# Fitting a helical minibinder to an invasion associated locus B protein

The starting design is a 94-residue helical minibinder that lays its fourth helix across the strands of its target, an invasion associated locus B family protein from Aestuariivirga.

Target sequence: MRNAAFLMMVQVLVVAASTPLPAAAATFQVAEEEEGPECWLDFSLSRNQTLAIFSGKGNGGKRVDLLLEDKQEDGRFSKIAETFEVSFRFGDGTRQTYTGSISEYFGEPYAEADLKLLKKLSDGKAFDLVVTGIEPMHVTDTLPRAAYSQFMKCVSHR

Starting binder: DEIEDLEEEMDDIMDKIAKEIKKKPLSDEKREKLQKILRRMRRAKYGDEYAEPMKEIMEQLSDNKEENRPVRRLLFRLSLLFQDLQEAKKKKKK

On the binder's helix 4, F76 and L80 rest on a largely aromatic target surface around F54 and Y110, while R69, R72, R73 and R77 pair with target carboxylates. Helix 3 leans on the target loop carrying Y105 and F106, and helix 1 reaches the target's E33, E38 and K57.

Every structure and outcome here is a computed prediction, with no affinity measurement behind it. Each mutant is built on, and compared with, the best design so far: the baseline.

## Helix 4 and the loop leading into it

What does K65R do in the loop before helix 4? It is expected to enhance affinity and becomes the baseline. Arginine keeps lysine's contact with target K71 and its hydrogen bond to the D70 backbone. It also reaches target Q72 and E73 and forms a salt bridge with E108, so its longer reach probably suits this acidic edge.

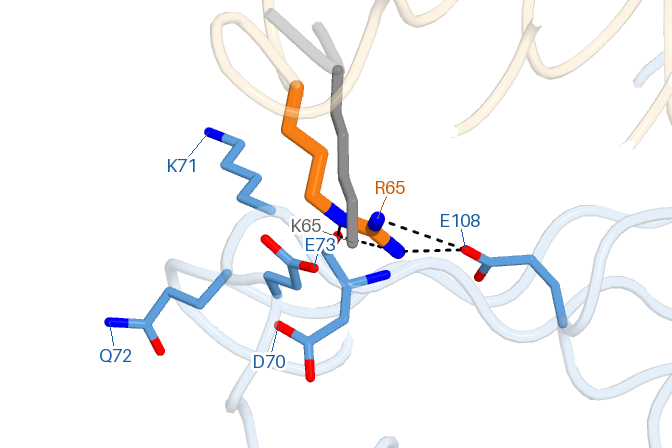
K65R beside target D70, K71, Q72, E73 and E108, with the old side chain gray, the new one orange and target residues blue. These views use one predicted model apiece and draw its polar contacts as dashes; the discussion ignores those that don't recur across predictions.

What about R73G, in helix 4? This change is expected to reduce affinity. Arginine lies against target W40 and forms salt bridges with D42 and E69; glycine only grazes the surface, and the binder shifts. Losing those interactions is the likely cost, and glycine may also loosen the helix.

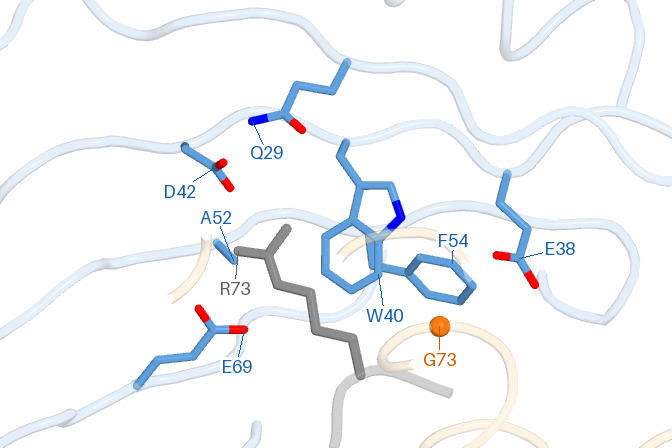
R73G with target W40, D42 and E69.

How does F76Y fare, one turn along? The model expects reduced affinity. Tyrosine keeps phenylalanine's contacts with target F54, L67, F106 and Y110 and hydrogen-bonds to D65, but leaves W40. Binder L80 also loses target Y110. The new bond may not repay the cost of fitting a hydroxyl into this mostly nonpolar site.

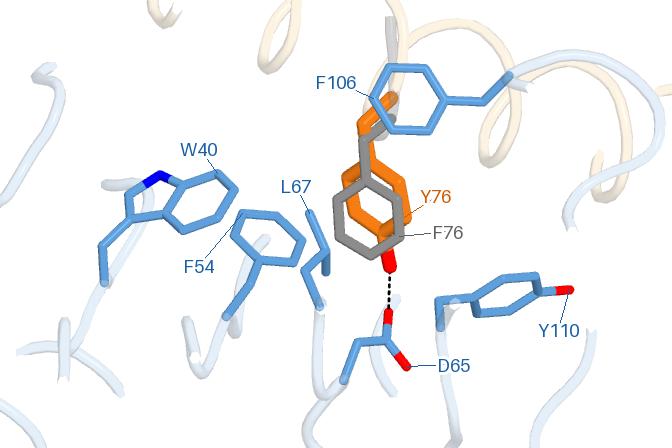
F76Y among target W40, F54, D65, L67, F106 and Y110.

## Helices 1 and 3 and the far end of helix 4

Where does E9D+M58Y lead? The pair is expected to enhance affinity, and both changes carry forward. In helix 1, aspartate touches target K57 just as glutamate does. In helix 3, tyrosine retains methionine's contacts with target F106 and E108 and adds a hydrogen bond to E108. That is a plausible source of the gain, though neither change is tested alone.

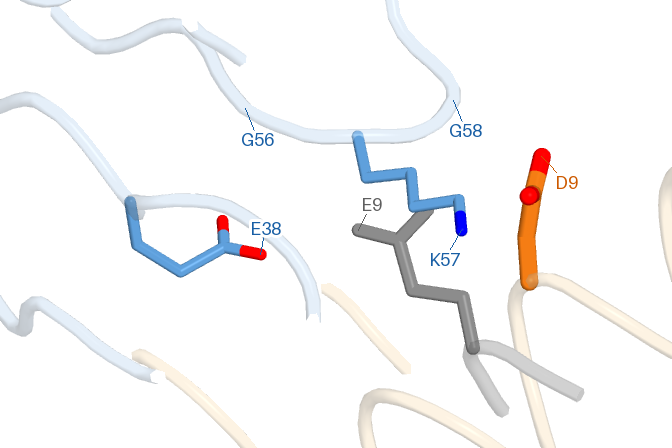
E9D near target G56, K57 and G58.

And D9T+S79A? Affinity is expected to fall. Threonine still meets target K57, but without a complementary charge. On helix 4, alanine keeps serine's contact with target F106 and loses Y105, while binder M54 and K55 slip off F106. Either change could be responsible.

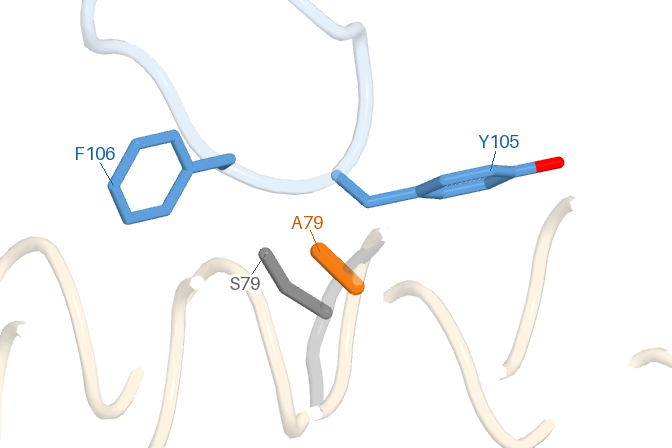
S79A beside target Y105 and F106.

Does Q83T matter, late in helix 4? Predicted affinity is about the same, so the baseline stays. Glutamine hydrogen-bonds to the backbone of target E104 and sits against Y105, whereas the shorter threonine hardly reaches either. These peripheral contacts seem dispensable.

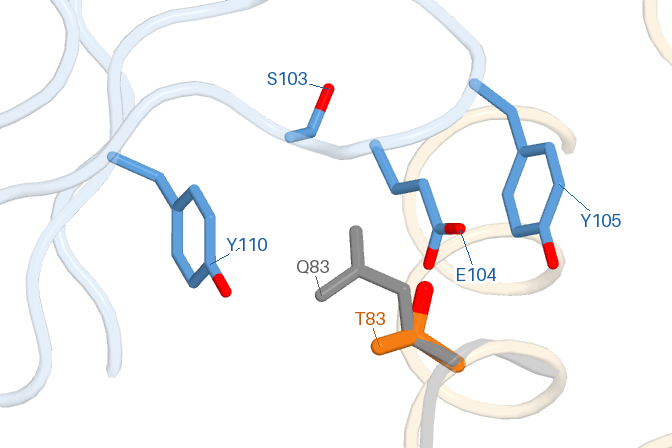
Q83T near target E104 and Y105.

What comes of R77H+Q86M, both in helix 4? Enhanced affinity is expected, making this the new baseline. Histidine trades arginine's salt bridge with target E38 for a hydrogen bond, leaves W40 and packs against E38 and K57. It keeps F54, G56 and the bond to K57's backbone. Residue 86 only brushes target Y105 in either form, so histidine's compact fit is the likelier explanation, though unproven.

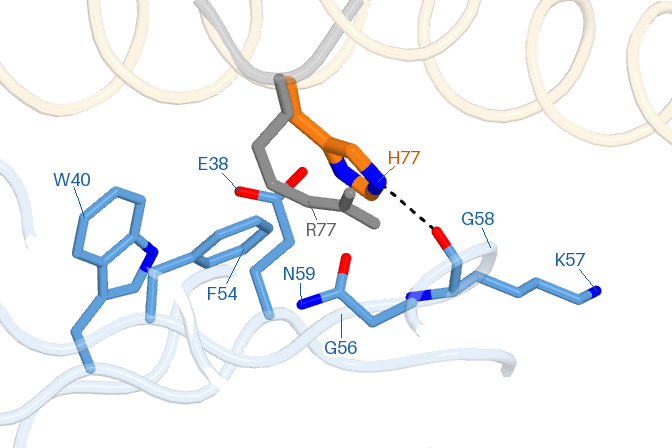
R77H with target E38, W40, F54, G56 and K57.

## Across the central face

How does K19N+M54Y+R73E turn out? It is expected to reduce affinity sharply, and the model cannot place the binder reliably. In the baseline, helix 1's K19 pairs with target E32, and helix 3's M54 lies on Y105 and F106. R73E puts a negative charge where arginine pairs with target D42 and E69. Repulsion is plausible, but the changes cannot be separated.

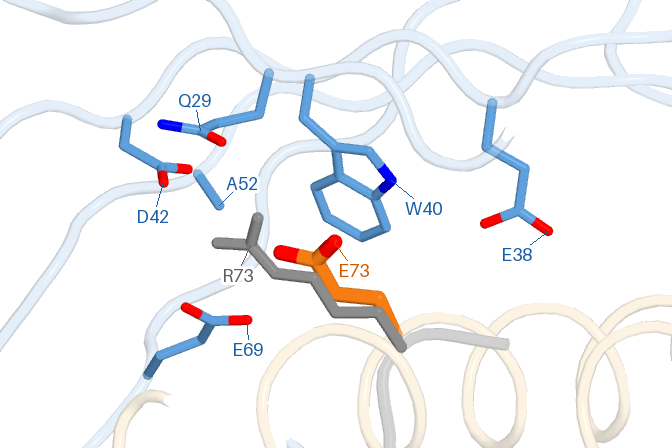
R73E, laid onto the earlier design's pose, near target W40, D42 and E69.

What happens with M54Y+L74Y+F76Y? Here a large drop in affinity is expected. The binder moves, and none of the tyrosines holds a steady target contact. Gone are M54's contacts with target Y105 and F106, L74's with E38, and F76's with L67, E108 and Y110. The combined bulk may prevent the helices from seating.

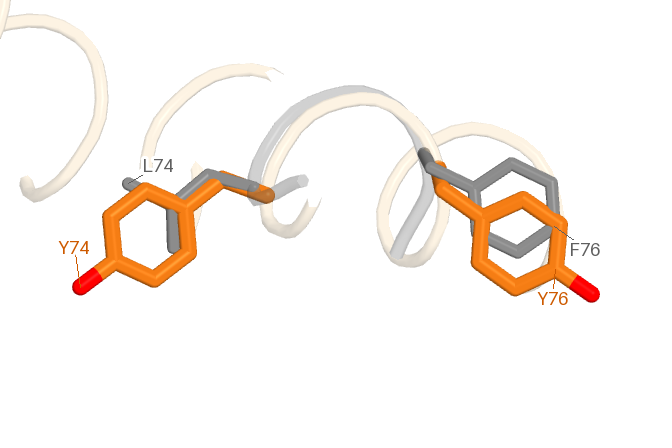
F76Y and L74Y, with the old binder laid onto the new pose and no target residue close enough to draw.

What does the target make of D12E+R73Q+F76Y? The mutant is expected to reduce affinity greatly, and no dependable binding position emerges. D12E lengthens helix 1's partner for target K57, R73Q removes the charge facing target D42 and E69, and F76Y repeats an unfavorable change. Disturbing both 73 and 76 probably matters, although no single change can be blamed.

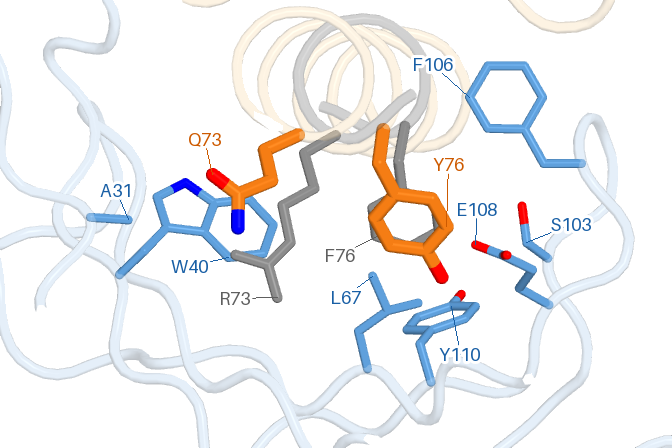
F76Y and R73Q with target W40, L67, F106, E108 and Y110.

## Around the target's Y105 and E38 loops

What is the effect of K55I in helix 3? On its own, it is expected to reduce affinity. Lysine lies along both target Y105 and F106, while the branched isoleucine touches only Y105. Binder S62 also loses its hydrogen bond to target E73. Poorer coverage of the aromatic loop may explain the result in this setting.

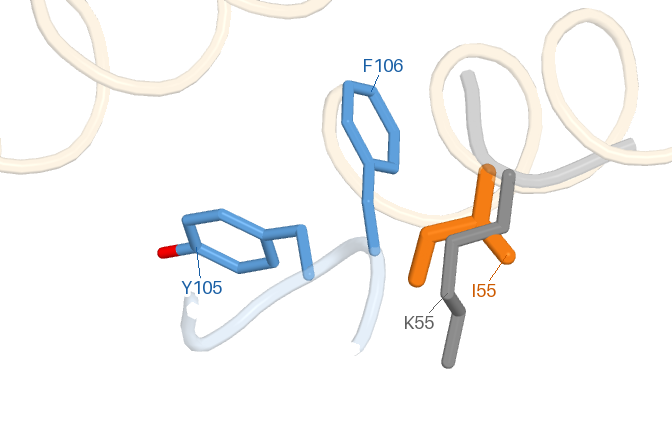
K55I beside target Y105 and F106.

How about K16E+F76L+H77R? Together they are expected to lower affinity. Helix 1's residue 16 gives up a hydrogen bond to the target's G36 backbone and brings a negative charge close to E32. Leucine at 76 gains target F106 but loses Y110. Arginine at 77 restores the salt bridge with target E38, yet no longer packs against G56 or K57. Each could contribute.

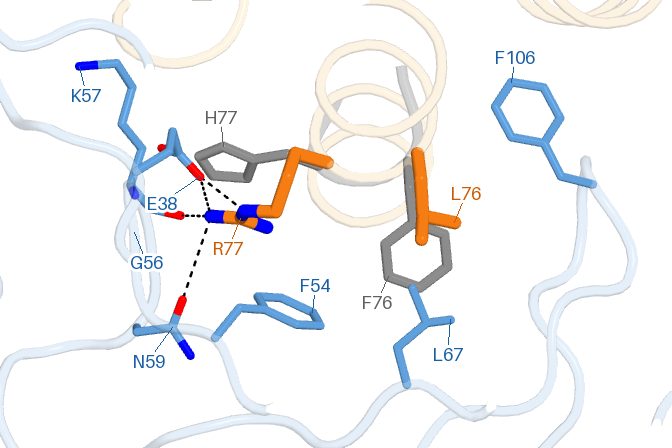
H77R and F76L with target E38, F54, K57, L67 and F106.

Does E20L in helix 1 make a difference? Expected affinity hardly moves, and the baseline stands. Neither side chain makes a lasting target contact. Binder F76 picks up target F54 and F106, with no evident benefit.

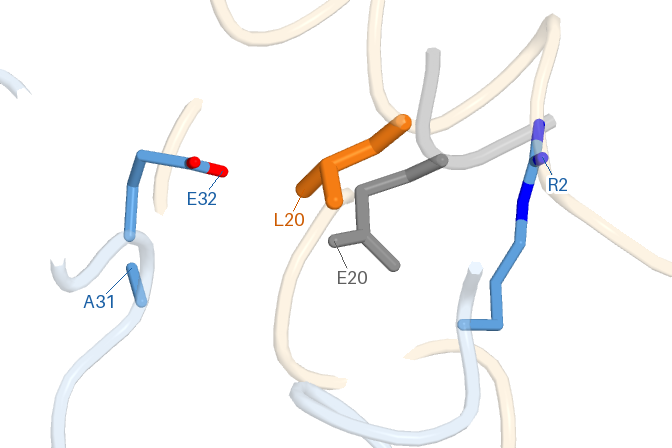
E20L with target R2, A31 and E32.

What follows from L74H+M86V in helix 4? The pair is expected to leave affinity essentially unchanged and is not kept. Histidine replaces leucine's packing on target E38 with a hydrogen bond, while valine, like methionine, just skims Y105. Position 74 apparently tolerates a polar group.

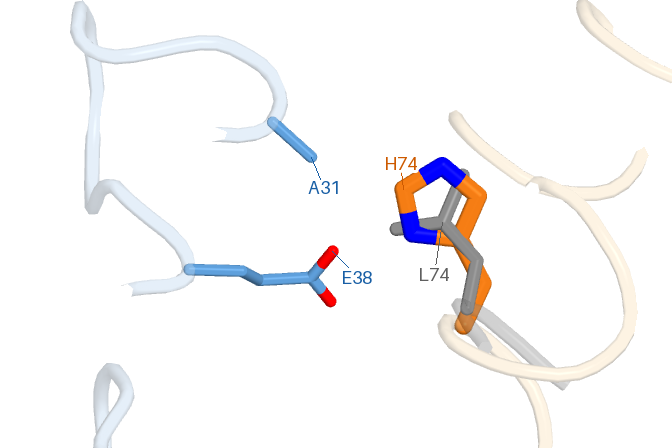
L74H near target A31 and E38.

And A51Q+M54S+R69L? This combination is expected to reduce affinity. On helix 3, Q51 keeps target Y105 and bonds to the E104 backbone, while S54 swaps methionine's packing on Y105 and F106 for a bond to Y105's backbone. On helix 4, leucine forfeits arginine's salt bridges with target D42 and E69. The new hydrogen bonds seem unable to offset the lost packing and charge pairing.

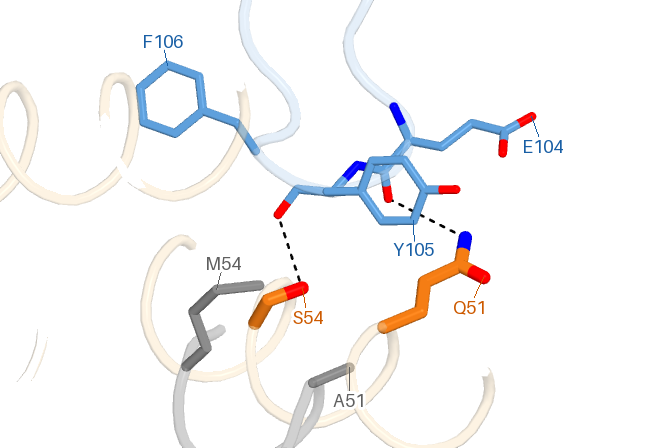
A51Q and M54S beside target E104, Y105 and F106.

What does I13V+F76Y bring? A steep reduction in affinity is expected. Helix 1's residue 13 is only faintly in touch with target E38 either way. Residue 76 keeps target L67 and Y110 but loses E108, and this time gains no hydrogen bond. Tyrosine is the main suspect given its earlier result, though the contacts do not explain so large a drop.

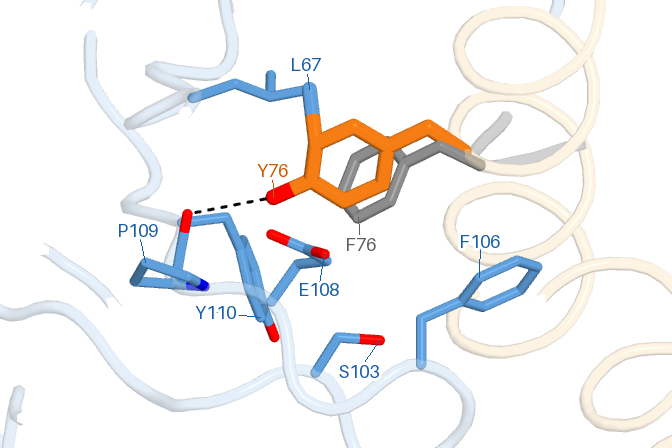
F76Y among target L67, F106, E108 and Y110.

How does E20L+K55I+L74S perform? It is expected to enhance affinity, and all three changes are kept. L20 still has no steady target contact, I55 now covers both target Y105 and F106 as lysine does, and S74 hydrogen-bonds to target E38 where leucine packs. Helix 1 gains contacts with target E38, K57 and G58.

Alone, E20L is neutral and K55I unfavorable, so the gain probably depends on serine or on the combination. H74 also bonds to target E38 without a net gain in its mutant, which suggests the bond alone is not enough.

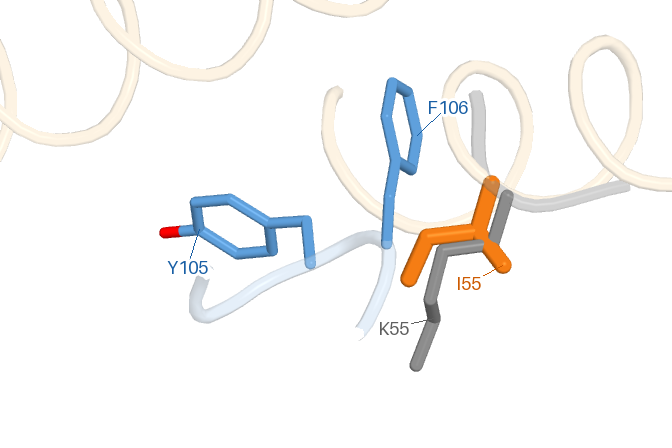
K55I with target Y105 and F106.

## What this target wants

That last mutant is the best design overall, with a confidently modelled interface and much higher predicted affinity than the start. It carries E9D+E20L+K55I+M58Y+K65R+L74S+R77H+Q86M.

Final binder: DEIEDLEEDMDDIMDKIAKLIKKKPLSDEKREKLQKILRRMRRAKYGDEYAEPMIEIYEQLSDNREENRPVRRSLFHLSLLFQDLMEAKKKKKK

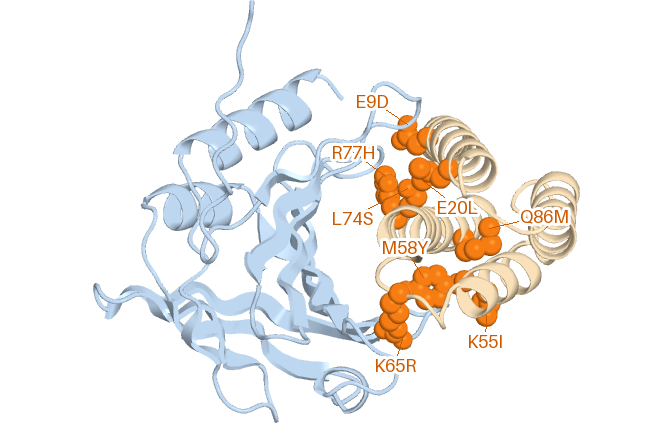
The final complex, with the target pale blue, the binder pale orange and side chains that differ from the start as orange spheres.

The predictions favor a nonpolar center on helix 4, with binder F76 and L80 over the target's F54 and Y110. Around it they favor positive charge facing the target's acids: binder R73 at D42 and E69, supported by R69 and R72, with R65 in the preceding loop.

With less certainty, since these changes come in groups, they favor compact hydrogen-bonding side chains near target E38, namely binder S74 and H77. Helix 3 does best covering target Y105 and F106 with nonpolar side chains such as M54, while binder Y58 bonds to target E108. On helix 1, the best design keeps acids at 9 and 12 facing target K57. Binder positions 20, 83 and 86 look permissive.

The predictions argue against tyrosine at binder position 76 and against giving up arginine at 73. Replacing M54 or making residue 16 acidic also looks risky, though both appear only alongside other changes.